# Side-chain replacements in a nanobody directed at a four-helix bundle copper-binding protein

A helical surface that mixes greasy and charged groups poses a chemical problem: a binder must cover the nonpolar parts while finding partners for any polar groups it takes away from water. The target here is a four-helix bundle copper-binding protein from Verrucomicrobiota, and the binder is a 120-residue nanobody. All structures and outcomes come from computational prediction, not from experiment.

Target sequence: MWPPKFSDCIEACNTARRRCERLVTTALAQPDVNVVAATIAIARDCSRIATLTTQLLERGSKYAYPLCDLCAHACEELAKACDKHADIEAFSRCGEACRKCAQECGKLAKMKKPAKR

Starting nanobody: QVQLQESGGGLVQAGGSLRLSCAASGSFSLIHNMDWDRQAPGKQRELVATILLFGTIDYADSVKGRFTISRDNAKNTVYLQMNSLKPEDTAVYYCNAIDLITFDTAEEYWGQGTQVTVSS

Here is the predicted structure of the unmutated complex.
């Protein structure tokens, strides 16, 4: 019954992490890095937050639930930033992965634990 | 043990506004979920709005665009700004909090409720 299934959330976080790393590599190769610098910064944060989220879920930490909430927020911010450069495939793919990650993390974060009876 | 205390209810004319407050006090581990629920006479209690520790928010469809939930984590207090009030918003409004004890366990707390009455 509890804890909720979280394998989909872990998979979504791992995909988002990989797409963030690809985004950073692609962004650093752009002719004018300054145009994408803000998106690089958000992607680096999201990569780390997503990684920590999977670790806390796997370790069974009570802090996993608030961290999923934070992860969903960070991924939504990155997805919006990615939309500004959607003509670049790595940004479009990262945005898509971040939306899925935000959806899965948000579901897990919002679940109310049933009171034990 | 956590205690929740609501305030801010009252009588208001349709179209008016009220702001509810709910402060959590006592001994707690990690309060993650804070909600406002309401129960009108003869009806089931329903979720009105929820807010999580880091700011994820959801609203019932019936209050979207009119109600705003917010949270002050330093004060462990949740607020509900209720604008454009309608007679159908008349209910007792309850504060709810989920205190996470472990990955597997949590404790749920309810306030005593505050009456909101909207006259036509």
């Amino acid at each position: 019954m509890w804890p909720p299934k979280f394998s989909d959330c872990i998979e979504a976080c791992n995909t988002a992490r990989r797409r963030c790393e690809r985004l950073v590599t692609t962004a650093l190769a752009q002719p004018d890095v300054n145009v994408v610098a803000a998106t690089i910064a958000i992607a680096r944060d999201c990569s780390r937050i997503a990684t920590l989220t999977t670790q806390l879920l796997e370790r069974g930490s009570k802090y996993a639930y608030p961290l999923c909430d934070l992860c969903a927020h960070a991924c939504e911010e990155l997805a919006k930033a990615c939309d500004k450069h959607a003509d670049i495939e790595a940004f479009s793919r990262c945005g898509e992965a971040c939306r899925k990650c935000a959806q899965e993390c948000g579901k897990l974060a919002k679940m109310k634990k049933p009171a034990k009876r | 043990q956590v205690q929740l205390q609501e305030s801010g209810g009252g009588l208001v004319q349709a179209g008016g506004s009220l702001r509810l407050s709910c402060a959590a006090s006592g001994s707690f581990s990690l309060i993650h979920n804070m909600d406002w629920d309401r129960q009108a006479p003869g009806k089931q209690r329903e979720l009105v709005a929820t807010i999580l520790l880091f700011g994820t928010i959801d609203y019932a469809d019936s209050v979207k665009g009119r109600f705003t939930i917010s949270r002050d984590n330093a004060k462990n207090t949740v607020y509900l700004q209720m604008n454009s009030l309608k007679p159908e918003d008349t209910a007792v409004y309850y504060c709810n909090a989920i205190d996470l004890i472990t990955f597997d366990t949590a404790e749920e707390y309810w306030g005593q409720g505050t009456q909101v009455t909207v006259s036509s």

Numbering is sequential along each chain and follows no antibody scheme. The nanobody's binding loops, CDR1 to CDR3, meet a helical stretch around target Tyr65, Pro66 and Asp69 and a lysine-rich segment from Lys110 to Lys113. Replacements are always in the binder, and the residues they touch are the target's. Each variant is compared with the baseline, the best design so far.

## 1. Leu30 to Tyr, Leu52 to Glu

Leu30 in CDR1 rests on target Lys62, Tyr63 and Pro66, and Leu52 in CDR2 on Asp69, Ala109 and Lys110. These replacements likely make the nanobody a far looser binder. No reliable pose emerges, and the starting design remains the baseline. Glutamate may be repelled by target Asp69, although tyrosine's bulk could also contribute.

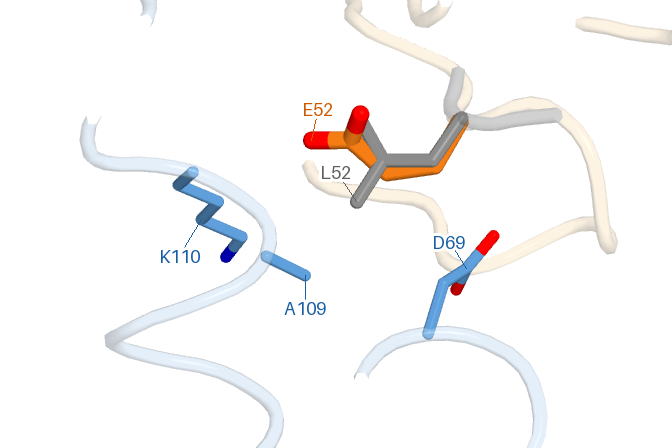
Leu52 to Glu beside target Asp69, Ala109 and Lys110, with the old side chain gray, the new one orange and target residues blue. In every panel, a dashed line is a polar contact in that particular model; the description keeps to bonds found in a majority of the models.

## 2. Leu100 to Phe, Phe103 to Leu

In CDR3, Leu100 touches target Tyr65 and Lys113. Phe103 lies against Pro3, Phe6, Gly60, Ser61 and Tyr65, and its backbone hydrogen-bonds to Trp2, Tyr65 and Lys113. The exchange is predicted to be an improvement, and it becomes the baseline.

Phe100 meets target Tyr65 and Pro114. Leu103 nestles among Phe6, Leu57, Gly60 and Tyr65, keeping the bond to Tyr65 and adding a backbone-to-backbone bond with Gly60. Elsewhere, binder Asn33 gains a bond to the Met111 backbone, while binder Asn96 loses one to Lys112. Leucine may suit this nonpolar hollow better than a rigid ring, but either replacement could account for the gain.

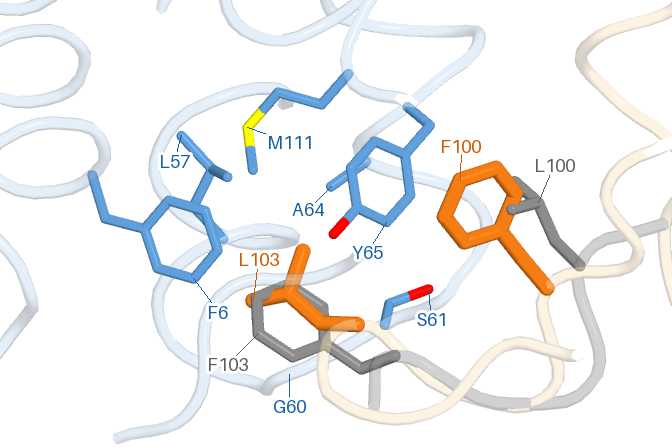
Phe103 to Leu and Leu100 to Phe, with target Phe6, Leu57, Gly60 and Tyr65.

## 3. Leu30 to Gln, Phe54 to Leu, Ile98 to Val, Ile101 to His

Leu30 covers target Lys62, Tyr63 and Pro66, and Phe54 in CDR2 touches Pro66. In CDR3, Ile98 leans on Lys112 and Ile101 grazes Lys62. With these replacements, the modelled interaction is reinforced, and all four are carried forward.

Gln30 hydrogen-bonds to the target Lys62 backbone while staying against Lys62 and Pro66. The other three keep their predecessors' partners, and binder Asn96 and Glu108 now engage Lys112. The added polar contacts plausibly help, though no single replacement can be credited.

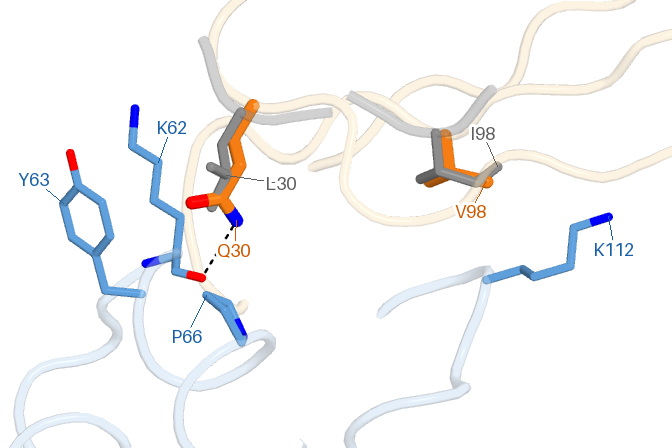
Leu30 to Gln and Ile98 to Val, with target Lys62, Tyr63, Pro66 and Lys112.

## 4. Leu52 to Pro, Phe100 to Met

In the new baseline, Leu52 touches target Ala109 and Phe100 touches Tyr65. Introducing proline and methionine is expected to lower binding sharply. The complex cannot be placed with confidence. Proline may distort CDR2, and methionine gives up contact between aromatic rings.

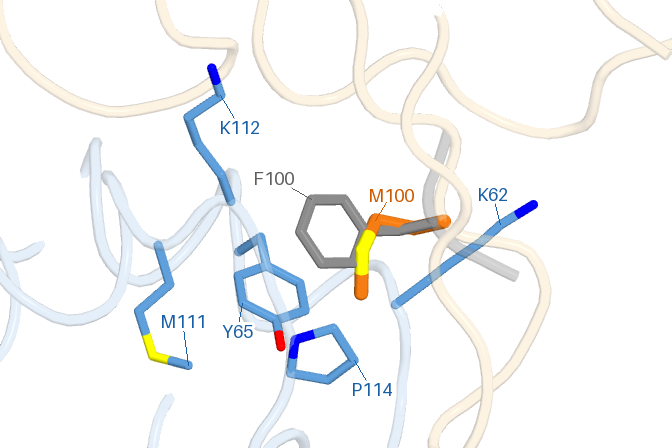
Phe100 to Met, laid onto the baseline pose near target Tyr65 and Pro114.

## 5. Asn33 to Phe, His101 to Arg, Thr102 to Val, Leu103 to Phe

Asn33 in CDR1 bonds to the target Met111 backbone. His101 and Thr102 skim the region around Lys62, and Leu103 occupies the hollow, which now includes Trp2. This set likely yields a much looser binder, with no dependable pose. Phe33 cannot make asparagine's hydrogen bond, and Arg101 brings positive charge near target Lys62. The starting design accommodates Phe103, so that ring alone is an unconvincing explanation.

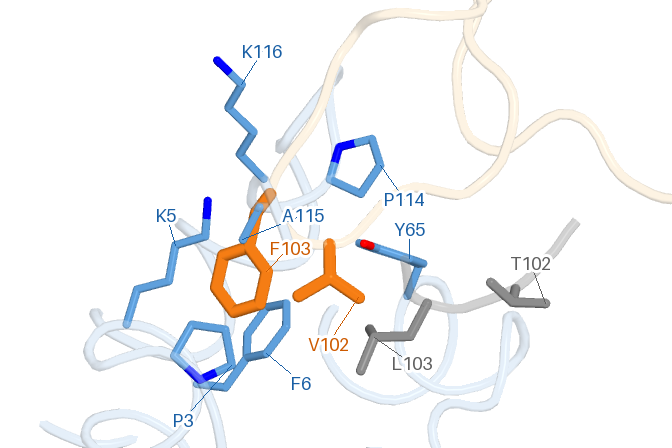
Leu103 to Phe and Thr102 to Val, laid onto the baseline pose near target Pro3, Phe6 and Tyr65.

## 6. Leu52 to Glu, Leu103 to Trp

Leu52 rests on target Ala109, and Leu103 sits among Trp2, Phe6, Leu57, Gly60 and Tyr65. The pair is predicted to be a major setback. As in variant 1, a design bearing Glu52 has no credible pose. Charge repulsion may again contribute, and tryptophan may overfill the hollow.

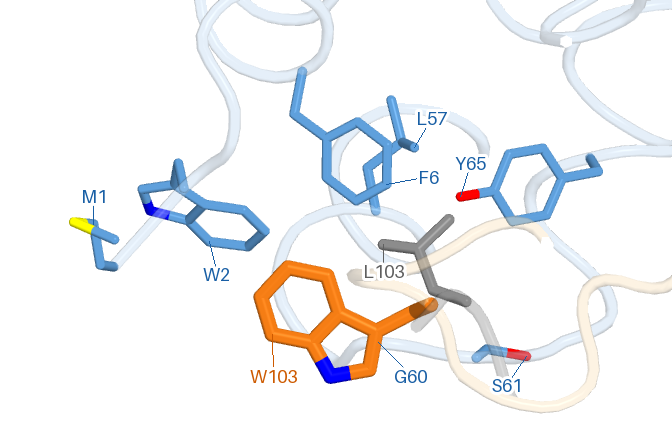
Leu103 to Trp, with target Trp2, Phe6, Leu57 and Tyr65.

## 7. Gln30 to Leu, Thr56 to Val, Thr102 to Leu, Asp104 to Pro

Gln30 bonds to the target Lys62 backbone, and Thr56 in CDR2 to Asp69 and His73. Thr102 brushes Gly60 through Lys62 and Tyr65, while Asp104 brushes Phe6 and Pro114. Owing to these replacements, the computed interaction is severely undermined. The pose is uncertain, possibly because two hydrogen-bonding side chains are lost while proline constrains CDR3.

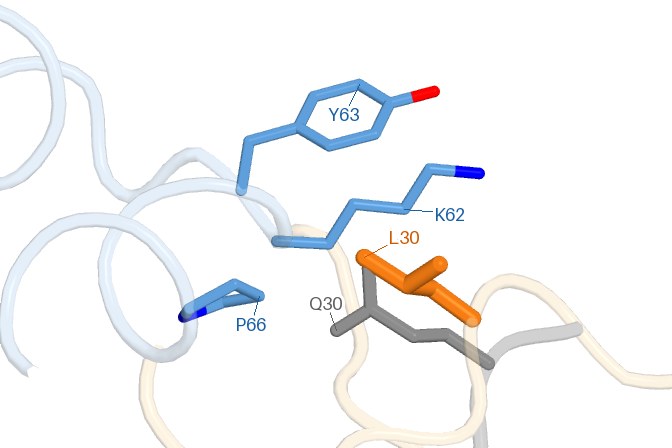
Gln30 to Leu, with target Lys62, Tyr63 and Pro66.

## 8. His32 to Gly, Phe100 to Glu

His32 in CDR1 lies on target Tyr65 and Pro66 and bonds to the Ala109 backbone, while Phe100 also touches Tyr65. Introducing glycine and glutamate is predicted to lower binding greatly. The nanobody shifts: Gly32 has no lasting contact, Glu100 stays on Tyr65, and binder Asn33 trades Met111 for Ala109. Removing both rings probably leaves Tyr65 poorly covered.

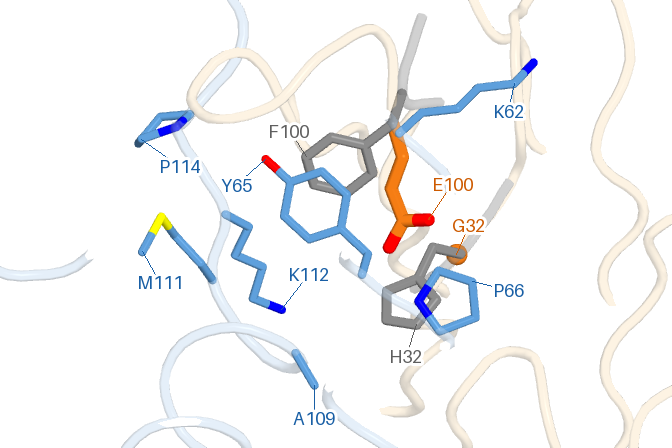
Phe100 to Glu and His32 to Gly, with target Tyr65, Pro66 and Ala109.

## 9. Leu53 to Ile, Leu103 to Ile

Leu53 in CDR2 touches target Pro66, and Leu103 fills the hollow lined by Trp2, Phe6 and Leu57. The two isomeric replacements likely make the nanobody a far looser binder. Yet Ile53 keeps Pro66, and Ile103 keeps its backbone bonds and every neighbor except Trp2. The contacts do not explain so large a loss.

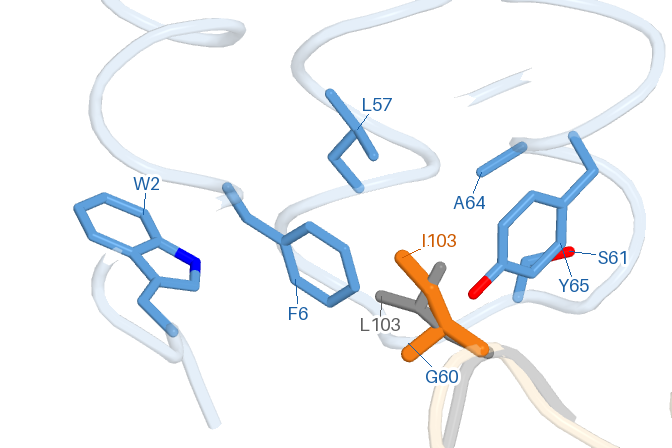
Leu103 to Ile, with target Trp2, Phe6, Leu57, Gly60 and Tyr65.

## 10. Leu52 to Gln, Thr56 to His

Leu52 contacts target Ala109, and Thr56 hydrogen-bonds to Asp69 and His73. This CDR2 pair is likely a large setback. Gln52 gains a bond to the Ala109 backbone and reaches Lys110, but His56 merely rests against His73 and Lys110. The new contacts may not repay the loss of threonine's bonds.

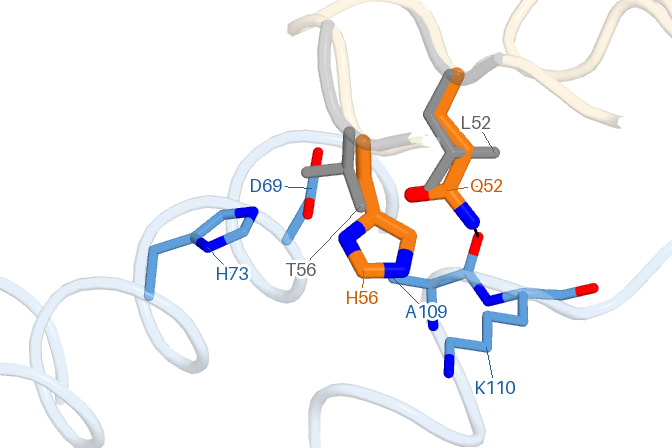
Leu52 to Gln and Thr56 to His, with target Asp69, His73, Ala109 and Lys110.

## 11. Leu52 to Ile, Thr102 to Ile

Leu52 lies against target Ala109, while Thr102 only skirts Gly60 through Lys62 and Tyr65. With isoleucine at both positions, the predicted interaction is badly undermined, and no trustworthy pose results. Such sparse baseline contacts offer little explanation, though altered loop shape is possible.

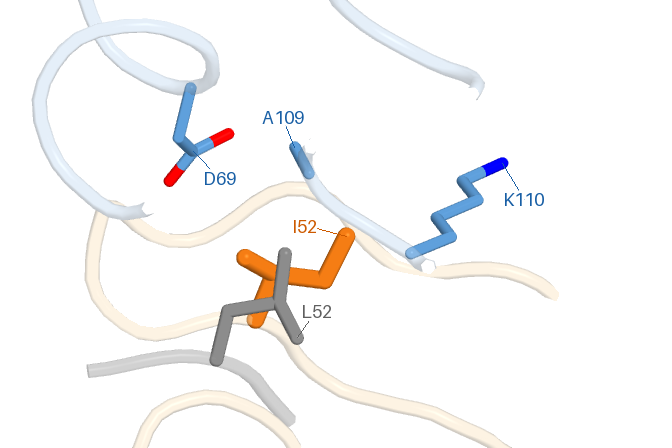
Leu52 to Ile, with target Asp69, Ala109 and Lys110.

## 12. Ser29 to Thr, Leu52 to Thr, Leu53 to Lys, Phe100 to Tyr

Ser29 in CDR1 hydrogen-bonds to target Lys62. Leu52, Leu53 and Phe100 touch Ala109, Pro66 and Tyr65, respectively. Introducing the four replacements is expected to lower binding steeply. The model settles on no clear arrangement, perhaps because three greasy contact residues become more polar at once.

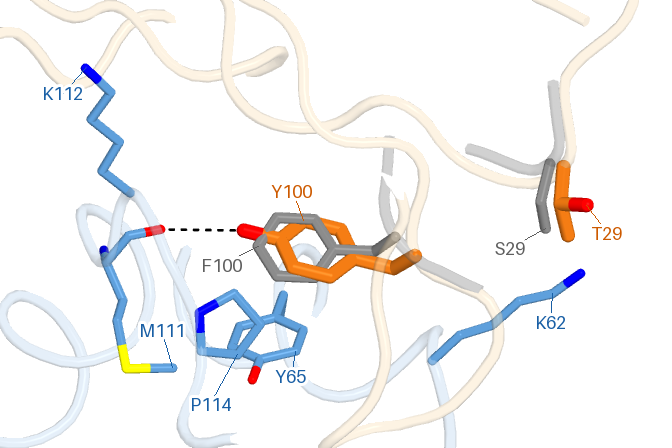
Phe100 to Tyr and Ser29 to Thr, with target Lys62, Tyr65 and Pro114.

## 13. Gln30 to Leu, His32 to Tyr, Phe100 to Leu, Leu103 to Ile

Gln30 and His32 bond to the backbone of target Lys62 and Ala109, respectively, and both touch Pro66. His32, Phe100 and Leu103 all meet Tyr65. These replacements likely produce a much looser binder.

The pose moves. Tyr32 bonds to the backbone of target Tyr65 and Ala109, but Leu30 loses steady contact, Leu100 moves to Lys62, and Ile103 retains only Tyr65. The larger ring at 32 may displace the nanobody, drawing CDR3 out of the hollow.

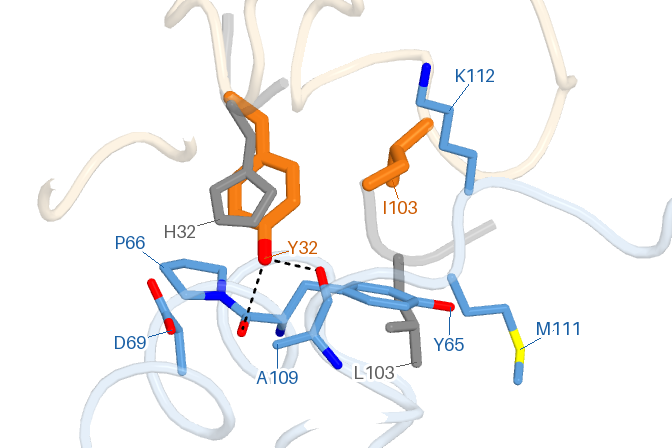
Leu103 to Ile and His32 to Tyr near target Tyr65, Pro66 and Ala109, with the baseline laid onto the variant's pose.

## 14. Asn33 to Arg, Asp58 to Thr, Val98 to Thr, Phe100 to Val

Asn33 bonds to the target Met111 backbone, and Asp58 in CDR2 forms a salt bridge with Lys110. Val98 rests on Lys112, and Phe100 on Tyr65. The combination is predicted to be a severe setback, leaving the pose unresolved. Adding a positive charge and removing a negative one probably suits this lysine-rich segment poorly.

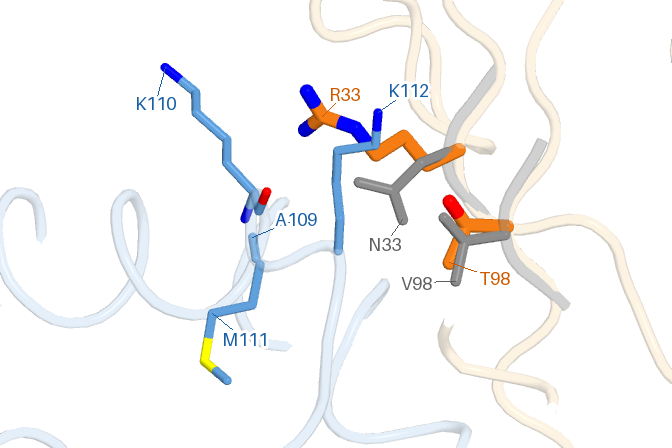
Asn33 to Arg and Val98 to Thr, laid onto the baseline pose beside target Ala109 through Lys112.

## 15. Thr56 to Val, Asn96 to Ser, Thr102 to Lys, Glu108 to Tyr

Thr56 bonds to target Asp69 and His73, and Thr102 lies loosely near Lys62. In CDR3, Asn96 hydrogen-bonds to Lys112 and Glu108 forms a salt bridge with it. Due to these replacements, the modelled interaction is heavily undermined. No convincing pose is found, plausibly because polar anchors in two loops are disturbed together.

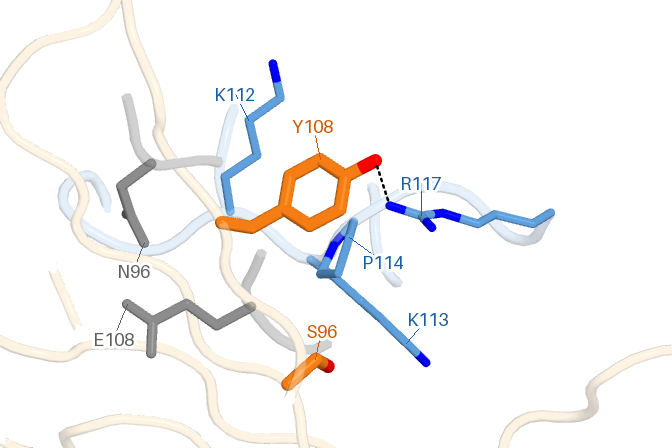
Glu108 to Tyr and Asn96 to Ser, with target Lys112, Lys113, Pro114 and Arg117.

## 16. Leu52 to Val, Leu103 to Pro

Leu52 touches target Ala109, while Leu103 fills the hollow and bonds through its backbone to Gly60 and Tyr65. Introducing valine and proline is predicted to lower binding drastically, and the nanobody's placement is uncertain. Proline has neither a backbone NH nor leucine's reach, so it may spoil both bonding and packing.

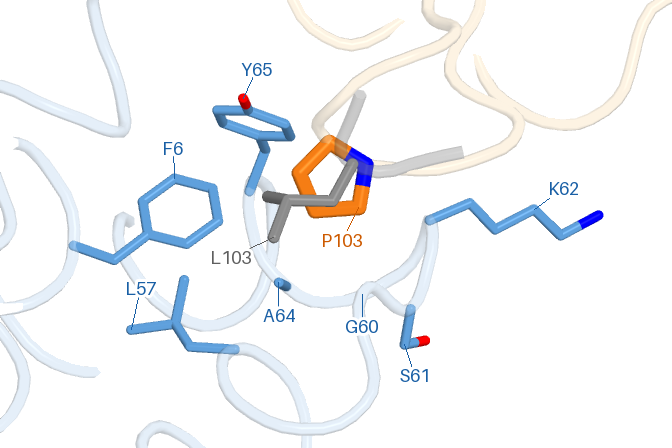
Leu103 to Pro, with target Phe6, Leu57, Gly60 and Tyr65.

## 17. Leu54 to Met, Thr56 to Arg

Leu54 sits on target Pro66, and Thr56 bonds to Asp69 and His73. These replacements likely make the nanobody a looser binder. Met54 keeps Pro66, while Arg56 bonds to the Asp69 backbone and forms salt bridges with Asp69 and Glu76, but loses His73. Exposed salt bridges may gain too little to offset immobilizing a long side chain.

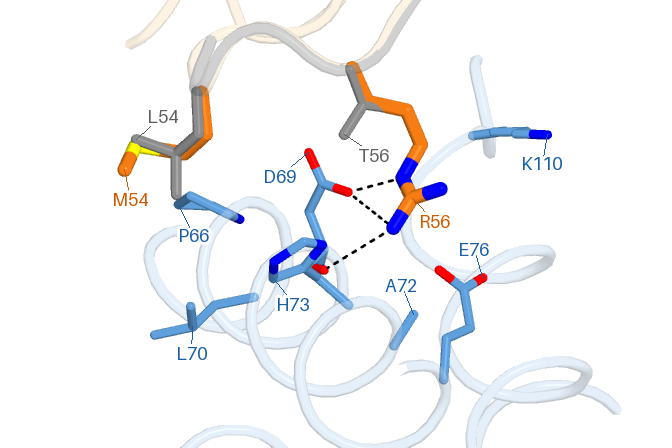
Thr56 to Arg and Leu54 to Met, with target Pro66, Asp69, His73 and Glu76.

## 18. Leu52 to Val, Asp58 to Asn

Leu52 rests on target Ala109, and Asp58 pairs with Lys110. This change is predicted to be a setback. Val52 only grazes Asp69 and Ala109, and neutral Asn58 hardly reaches Lys110, suggesting costs in both packing and charge pairing. Variant 16 shares Val52 and fares worse, which points to Pro103 as an added burden there.

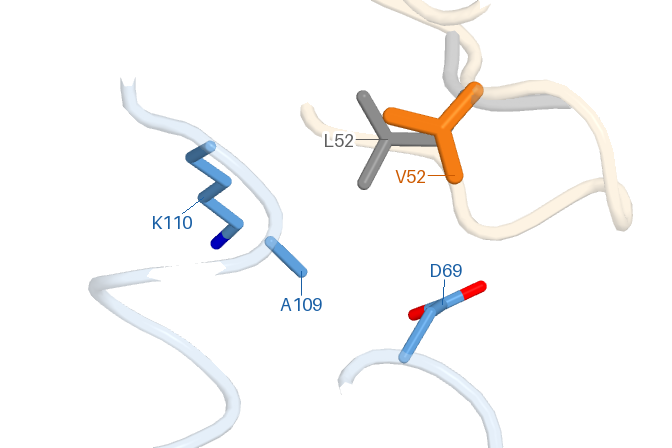
Leu52 to Val, with target Asp69, Ala109 and Lys110.

## 19. His101 to Leu, Thr102 to Ser

Both CDR3 residues make only glancing contact, His101 with target Lys62 and Thr102 with Gly60 through Lys62 and Tyr65. With these replacements, the computed interaction is strongly undermined, and no reliable pose remains. Direct contacts do not account for this, but the pair may shape the turn that presents binder Leu103.

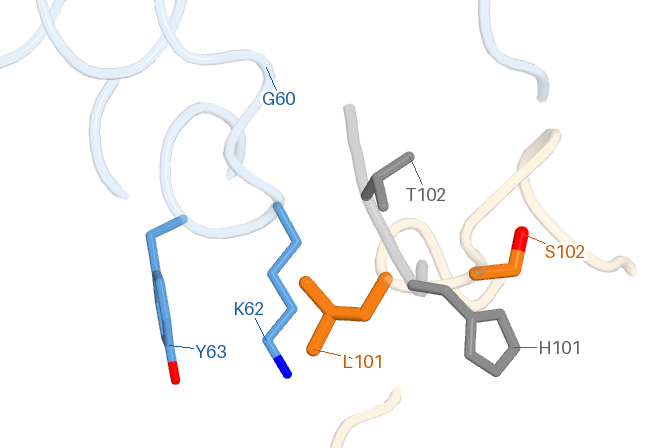
Thr102 to Ser and His101 to Leu, laid onto the baseline pose near target Gly60, Lys62 and Tyr63.

## The final design and what the target favors

The best design is variant 3, which differs from the start by Gln30, Leu54, Val98, Phe100, His101 and Leu103. It is predicted to bind far better than the starting nanobody, and its modelled interface is moderately confident.

Final sequence: QVQLQESGGGLVQAGGSLRLSCAASGSFSQIHNMDWDRQAPGKQRELVATILLLGTIDYADSVKGRFTISRDNAKNTVYLQMNSLKPEDTAVYYCNAVDFHTLDTAEEYWGQGTQVTVSS

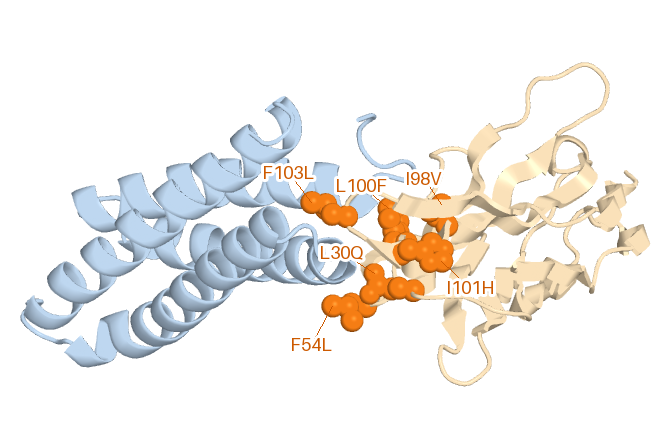
The final complex, with the target pale blue, the binder pale orange and side chains that differ from the start as orange spheres.

Because every variant combines replacements, preferences at single positions are inferences. The predictions favor a nonpolar core: binder Leu103 in the hollow formed by target Trp2, Phe6, Leu57, Gly60 and Tyr65, the rings of His32 and Phe100 against Tyr65, Leu53 and Leu54 on Pro66, and Leu52 on Ala109.

Around that core, they favor neutral hydrogen-bonding side chains: binder Ser29 and Gln30 at target Lys62, Asn33 at the Met111 backbone, and Thr56 at Asp69 and His73. The target's lysines call for acidic partners, with binder Asp58 at Lys110, and Asp35 and Glu108, supported by Asn96 and Val98, at Lys112.

The predictions disfavor removing those acids, adding positive charge near the lysines, and exchanging Leu52 or Leu103, even for isoleucine. They also argue against treating light contact as freedom to vary, since every variant that replaces binder Thr102 loses a reliable pose.